An aspartate just beyond the end of a helix sat in the middle of this site on the bacterial enamine deaminase RidA, offering a negative charge between small hydrophobic residues and stretches of exposed backbone. The binder was a nanobody, numbered here sequentially along its chain. All structures and binding changes below came from a computational model, and none was observed in an experiment.

Target: MYLAGVGAEDENAPQGTIRHLGNPYQQCKYAYDKMKRHLAKHGGTLADVVKQVVYVTDVRYQADVAKCRREEYGEGGPIPANTFLVISGLAIPGMLLEIDVTAVVSK

Starting nanobody: QVQLAESGGGLVQAGGSLRLSCAASGRTDSLRGMGWFRQAPGKERDFVAGILIGNGTPYYADSVKGRFTITRDNYKNTLYLQMDSLKPEDTAVYYCKGSPFNADTYSIKHVWGQGTLVTVSS

Folding the sequences together gives this model.
């Protein structure tokens, strides 16, 4: 199961609307909320994520993203393989990060 | 390897309660998560609830939210499913699932128990 480009695009607003403008931590929390809901539809949880690729538009967002990720996976549990990249921009104005997800789900 | 054994299934009247247990043994330190699935006759196996071991975060299918509670005893390596307000449509074989993570290959090969039957009569 692959989730491409999970970011803070608002599900309940016109296309291209970004939640939590200027706030990488809250954009990360919203991205994880979407990710968790998609996993649940396929009988999965974050325990089934094997790899993430995190794209940010500024290296200064790394601390907020790391805090967000630690909260979501917990400190005592195994974490997926994680690649963190700083890129010049994302396709939607106001999007500060995107997360690609690879998970192994079975029913 | 990890082995899983379910217990606690049985016959219960609609509106009643039942508690399922899943004992994990073997290399349980590899587990990132555990969960419950159910399969009614002639249907696909469906997700019921799961738990992330790292922080105890529970996950629920919409059909059981507010009625079922998943918990885990870390010391006994035992997963529980408390099922309240049971309905006839909850009738199924309930399976325990484990998600052992191999840190060398970054892979998961899920493990399953043999199942425990829950029957909810009207």
């Amino acid at each position: 199961m692959y989730l491409a480009g999970v970011g803070a695009e608002d599900e309940n607003a016109p296309q291209g609307t970004i939640r939590h403008l200027g706030n990488p931590y809250q954009q990360c929390k919203y991205a994880y909320d979407k990710m968790k809901r998609h996993l649940a539809k396929h009988g999965g949880t974050l325990a089934d994520v094997v790899k993430q690729v995190v794209y940010v538009t500024d290296v200064r967002y790394q601390a907020d993203v790391a805090k967000c990720r630690r909260e979501e996976y917990g400190e005592g549990g195994p974490i997926p393989a994680n690649t963190f990249l700083v890129i010049s921009g994302l396709a939607i104005p106001g999007m500060l990060l995107e997360i690609d997800v690879t998970a192994v789900v079975s029913k | 390897q990890v082995q899983l054994a379910e217990s606690g299934g049985g016959l219960v009247q609609a509106g009643g309660s039942l508690r399922l247990s899943c004992a994990a043994s073997g290399r349980t330190d590899s587990l990132r998560g555990m969960g419950w699935f159910r399969q009614a006759p002639g249907k696909e196996r469906d997700f019921v609830a799961g738990i992330l071991i790292g922080n105890g975060t529970p996950y629920y299918a919409d059909s059981v939210k507010g009625r079922f509670t998943i918990t885990r005893d870390n010391y006994k390596n035992t997963l529980y499913l408390q099922m309240d307000s049971l309905k006839p449509e909850d009738t199924a074989v309930y399976y325990c699932k484990g998600s052992p993570f191999n840190a060398d290959t970054y892979s998961i090969k899920h493990v399953w128990g043999q199942g425990t039957l829950v029957t909810v009569s009207s």

Each mutant was built on and compared with the template, meaning the best design up to that point. Swapped residues always belong to the nanobody, and the partners they touch belong to the target.

The first mutant combined Gly50 to Asn and Tyr59 to Phe in CDR2 with Ile108 to Val in CDR3. Gly50 had grazed Thr45, Tyr59 had lain against Lys36 and Thr45 and hydrogen-bonded to the Leu46 backbone, and Ile108 had rested on Asp48 and Val50. Predicted affinity fell, and the template stayed. Asn50 reached Thr45, but Phe59, now against Lys36 and Arg37, lacked the hydroxyl for the backbone bond, and Val108 made only light contact. No single swap could be blamed.

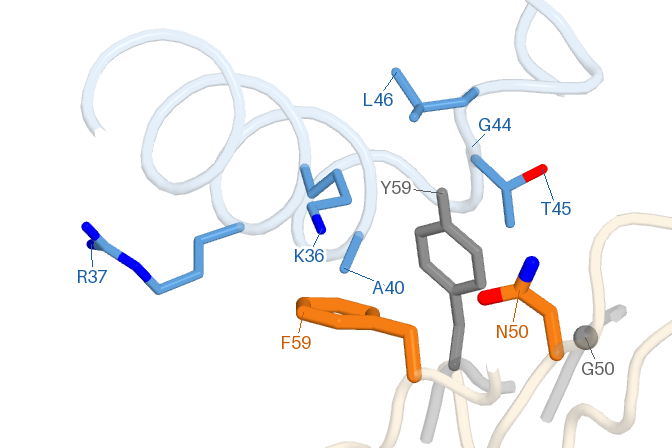
Tyr59 to Phe and Gly50 to Asn near target Lys36, Arg37, Thr45 and Leu46, with old side chains gray, new ones orange and target residues blue. The close-ups each come from a single predicted structure, whose polar contacts are dashed; the text counts only contacts that most of the models share.

Next came Gly54 to Pro, Asn55 to Tyr and Ser99 to Ala. In CDR2, Gly54 had skimmed the stretch from Tyr73 to Gly76, and Asn55 had bonded to the backbone of Glu71 and Glu72. Ser99 in CDR3 had bonded to Asp48. With these swaps, the modelled complex seemed far more loosely bound, and no reliable pose emerged. Removing small hydrogen-bonding side chains from two separate patches may have been too much.

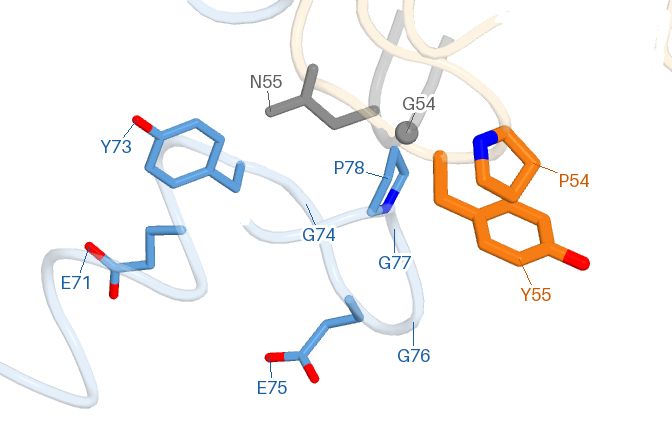
Asn55 to Tyr and Gly54 to Pro beside target Glu71 and Tyr73 through Pro78.

Leu31 to Phe, Lys97 to His and Tyr106 to Phe went in together. Leu31 in CDR1 had brushed Pro78, while in CDR3 Lys97 had been loosely near Gly43, Asp48 and Ser106, and Tyr106 had leaned on Ala81. According to the prediction, the trio made the binder much worse at holding the target. It could not be placed with confidence, though a shorter, mostly neutral histidine would plausibly serve Asp48 poorly.

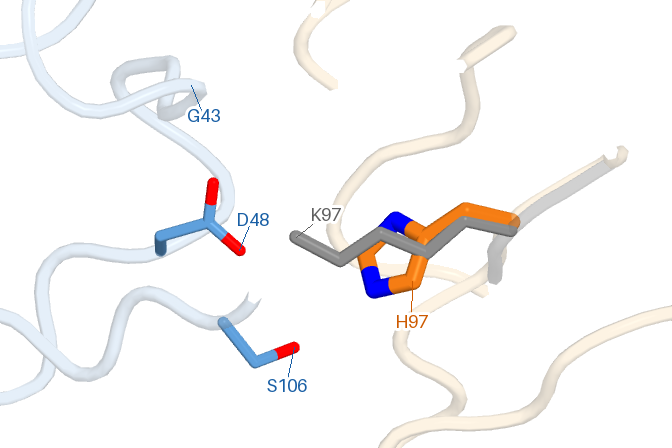
Lys97 to His, laid onto the earlier pose, with target Gly43, Asp48 and Ser106.

Another mutant carried Thr57 to Lys in CDR2, Tyr59 to Phe and Lys97 to Arg. Thr57 had no lasting partner, Tyr59 still had its Leu46 bond, and Lys97 had only its glancing contacts. Predicted binding went up, and this became the template. Arg97 formed a salt bridge with Asp48 and bonded to the backbones of Gly43 and Ser106. Lys57 paired with Glu72, despite lying near the like-charged Lys36, and Phe59 rested on Thr45. Either new salt bridge could have contributed.

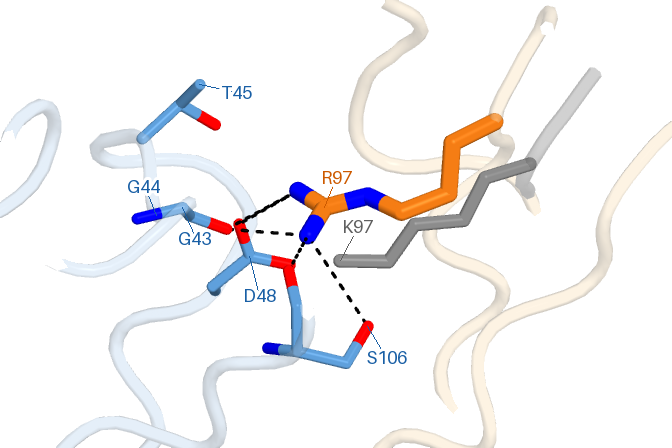
Lys97 to Arg among target Gly43, Thr45, Asp48 and Ser106.

Arg97 to Lys then reversed just the swap that linked Asp48, Gly43 and Ser106. What it produced was much weaker predicted binding, so arginine stayed. Lysine kept the salt bridge and the Gly43 bond but missed Ser106. Charge alone was apparently not enough, probably because arginine's broad guanidinium group can donate hydrogen bonds in several directions at once.

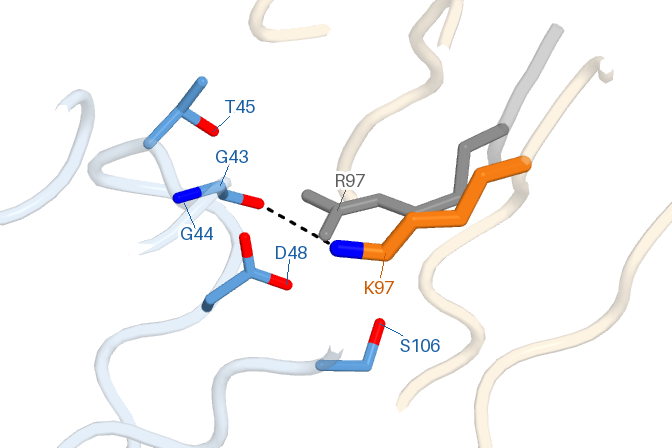
Arg97 to Lys with target Gly43, Thr45, Asp48 and Ser106.

Arg32 to Ile in CDR1 was tried with Ser99 to Ile and Ile108 to Phe. Arg32 had lain across Ala47 and Pro78, Ser99 had bonded to Asp48, and Ile108 had touched Asp48 and Val50. This mutant showed a large loss of predicted affinity and had no dependable pose. Crowding a carboxylate with hydrophobic bulk while taking away a donor was a possible cause.

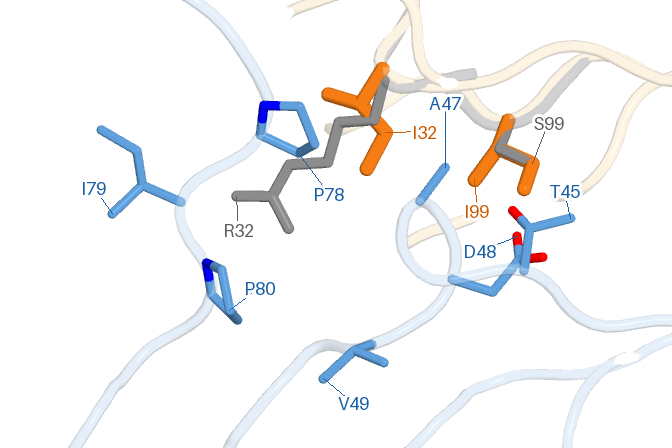
Arg32 to Ile and Ser99 to Ile, laid onto the earlier pose, near target Ala47, Asp48 and Pro78.

Then came Gly54 to Glu, Phe101 to Val in CDR3, and Tyr106 to Phe. Gly54 had been just within reach of Glu75 and Gly76, Phe101 had grazed Val50, and Tyr106 had both touched Ala81 and bonded to its backbone. The complex seemed much more loosely bound in the model, which settled on no clear arrangement. Repulsion from Glu75 or the missing tyrosine hydroxyl might have mattered.

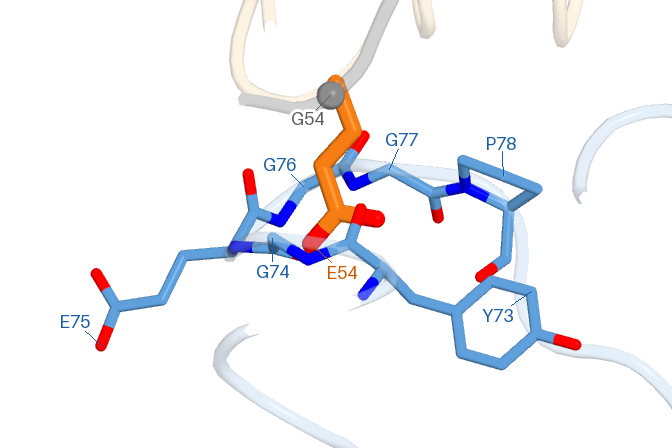
Gly54 to Glu, laid onto the earlier pose, beside target Tyr73 through Pro78, including Glu75.

Lys57 to Asn was combined with Ser107 to Thr and His110 to Pro, both in CDR3. Lys57 had paired with Glu72, and Ser107 had skimmed Val50 and Val104. His110 had bonded to Asp48 and Ser106 while lying along Val104 to Ser106. The prediction had this binder worse at holding the target. Asn57 traded the salt bridge for a bond to the Glu71 backbone, Thr107 changed little, and Pro110, which cannot donate hydrogen bonds, hardly met the target. The lost polar contacts probably accounted for the drop.

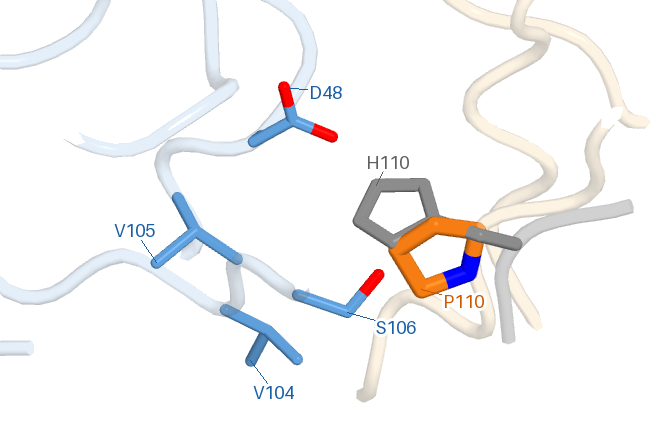
His110 to Pro against target Asp48, Val104, Val105 and Ser106.

Leu52 to Met altered a CDR2 residue nestled against Leu46, Ala47 and Tyr73. Predicted binding was about flat, and the template was unchanged. Methionine touched the same residues, suggesting that this hydrophobic patch accepted either side chain.

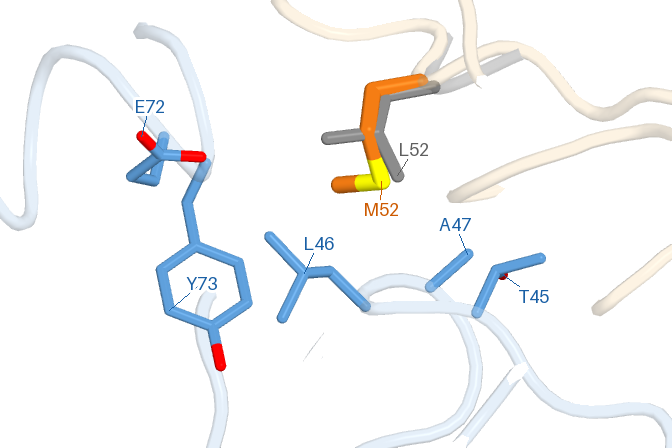
Leu52 to Met beside target Leu46, Ala47 and Tyr73.

Gly50 to Asn returned on its own, at a position with no stable target contact. It produced tighter predicted binding and was carried forward. Asn50 settled against Thr45, probably filling space that glycine had left empty, while the nanobody's Ile108 shifted from Val50 to Val104. A swap from a losing combination had thus helped when tested alone on a newer template.

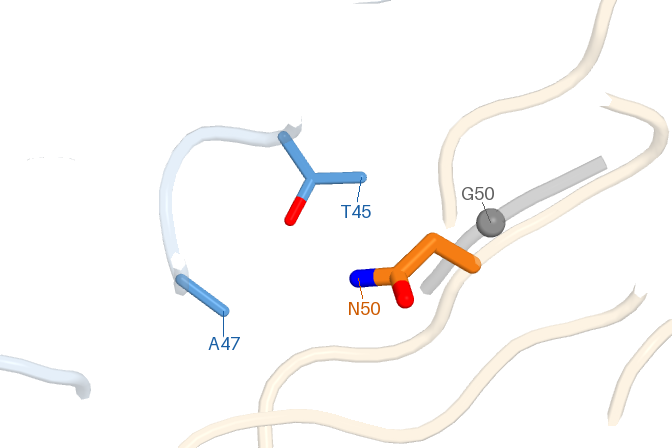
Gly50 to Asn next to target Thr45 and Ala47.

Leu52 to Met was retried on this template, where leucine also reached Pro78. Predicted affinity came out roughly level, so leucine stayed. Methionine held Leu46, Ala47 and Tyr73 but not Pro78, and the nanobody's Arg32 gained backbone bonds to Ala47 and Val49. Small gains and losses apparently cancelled.

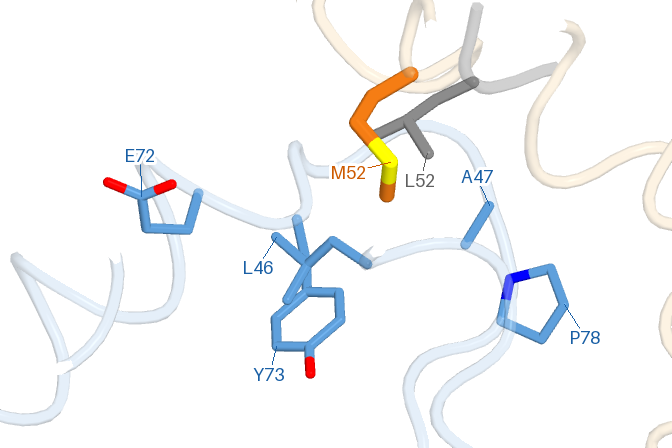
Leu52 to Met with target Leu46, Ala47, Tyr73 and Pro78.

Leu52 to Ile, Ser99 to Thr and Ile108 to Leu followed. The old residues had respectively covered the Leu46 patch, bonded to Asp48 and touched Val104. With these swaps, the modelled complex seemed far looser and lacked a trustworthy pose. All three looked conservative, but each added or moved a side-chain branch, which a snug interface may not tolerate.

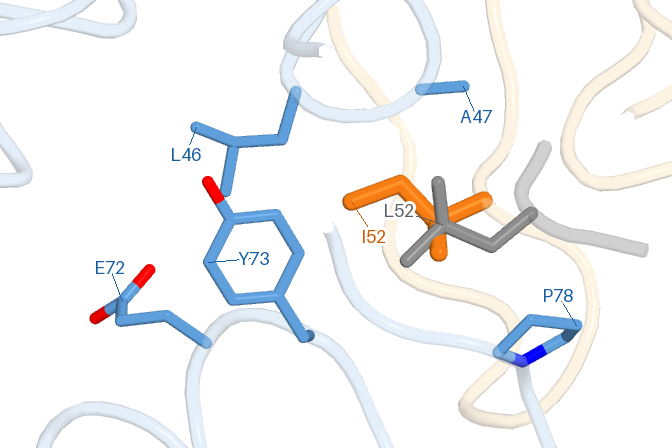
Leu52 to Ile near target Leu46, Ala47, Tyr73 and Pro78.

Gly33 to Asn in CDR1 came with Gly54 to Glu and Ser99 to Glu. The glycines had brushed Ala47 and Gly76 respectively, and Ser99 had its Asp48 bond. According to the prediction, the binder became far worse at holding the target. No credible pose was found, but putting an acid where serine had met Asp48 was a likely liability.

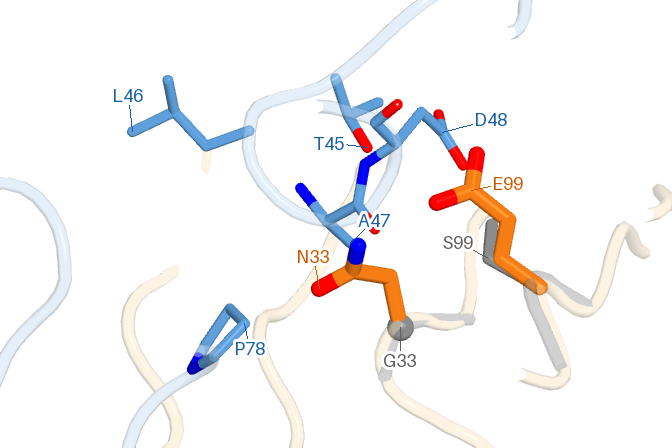
Ser99 to Glu and Gly33 to Asn, laid onto the earlier pose, near target Ala47 and Asp48.

Arg32 to Asn shortened the side chain spanning Ala47 and Pro78. Predicted binding went down. Asn32 kept both contacts and even bonded to the Ala47 backbone, so its own partners did not explain the result. The nanobody's Leu52 did lose Tyr73 and Pro78, hinting at a shift in the neighbouring loop.

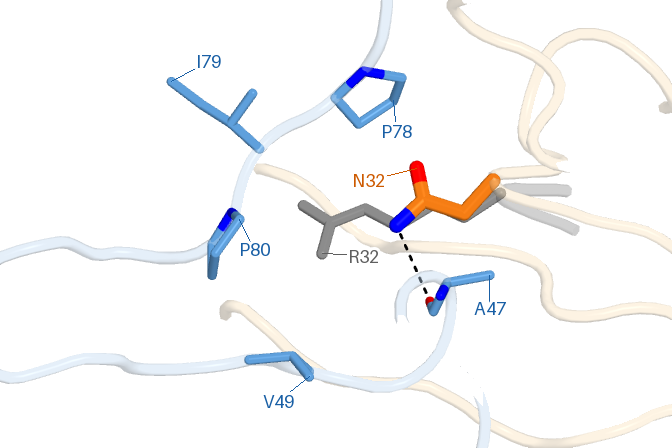
Arg32 to Asn with target Ala47, Val49 and Pro78.

Leu52 to Met, Gly54 to Pro and Ile108 to Val were then combined. Leu52 had touched Leu46, Ala47, Tyr73 and Pro78, Gly54 had grazed Gly76, and Ile108 had rested on Val104. The result was tighter predicted binding and a new template. Met52 kept all but Pro78, Pro54 sat against Gly77, and Val108 made only slight contact. The nanobody's Arg32 gained backbone bonds to Ala47, Val49 and Pro78. Proline may have stiffened CDR2 in a useful shape, but although methionine alone had been neutral, the credit could not be assigned.

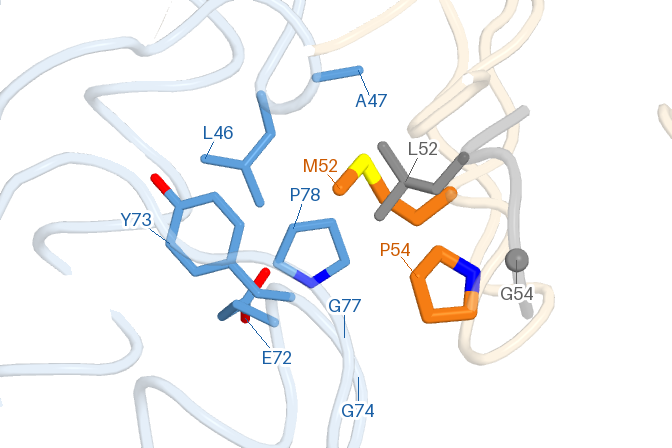
Leu52 to Met and Gly54 to Pro near target Leu46, Ala47, Tyr73 and Gly77.

Ser99 to Asn enlarged a residue that touched Ala47 and bonded to Asp48. Predicted affinity dropped, and serine stayed. Asn99 preserved both interactions, but the nanobody's Arg97 lost its bond to the Ser106 backbone, and its Arg32 lost the one to Pro78. The extra bulk probably nudged these neighbours, consistent with every mutant that had replaced Ser99 faring worse.

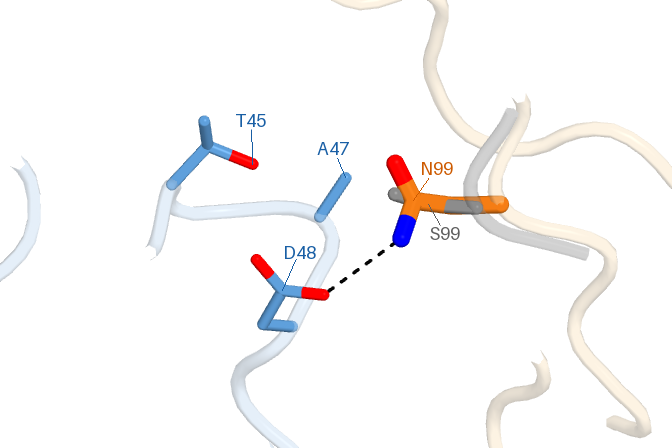
Ser99 to Asn beside target Thr45, Ala47 and Asp48.

Pro54 to Ile, Asn55 to Thr and Phe101 to Glu were made together. Pro54 had met Gly77, Asn55 had touched Gly74 and bonded to the Glu71 backbone, and Phe101 had covered Val50 and Pro78. The complex seemed far more loosely bound in the model, with no convincing pose. A charge on that hydrophobic surface could have been costly, as could the disturbance to CDR2.

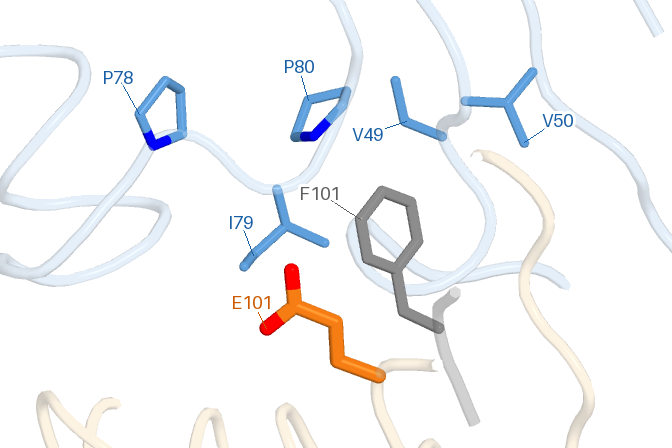
Phe101 to Glu near target Val50, Pro78 and Pro80.

The best design overall was therefore the template carrying Asn50, Met52, Pro54, Lys57, Phe59, Arg97 and Val108. It had a confidently modelled interface and was predicted to bind far better than the starting nanobody.

Final nanobody: QVQLAESGGGLVQAGGSLRLSCAASGRTDSLRGMGWFRQAPGKERDFVANIMIPNGKPFYADSVKGRFTITRDNYKNTLYLQMDSLKPEDTAVYYCRGSPFNADTYSVKHVWGQGTLVTVSS

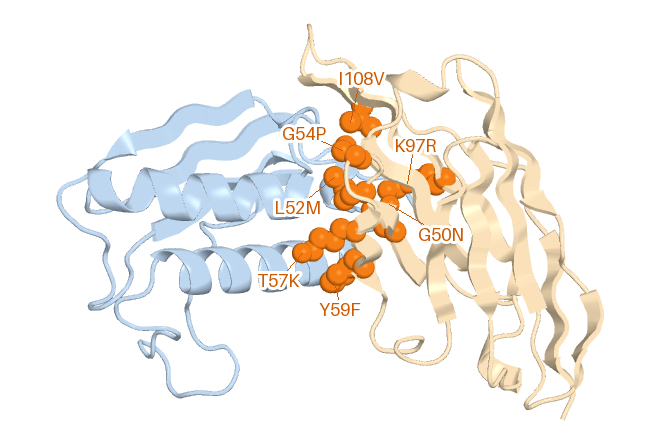
The whole final complex, with the target pale blue, the nanobody pale orange and side chains that differ from the start as orange spheres.

The predictions favored surrounding the target's Asp48 with well-fitted hydrogen-bond donors: arginine at nanobody position 97, which also reached Gly43 and Ser106, a small serine at 99, and histidine at 110. Single swaps also supported arginine at 32, over the target's Ala47 and Pro78, and asparagine at 50, against its Thr45. Leucine and methionine served equally well at 52, on the hydrophobic patch around Leu46. Evidence was less direct for His110 and for Pro54, Asn55, Lys57 facing the target's Glu72, and Phe101 on its Val50 and Pro78, since these were only changed in combination.

The clearest things to avoid were lysine at 97, asparagine at 32 and extra bulk at 99, even when the main contacts appeared to survive. Acidic side chains at 54, 99 or 101 occurred only in combinations predicted to bind far worse.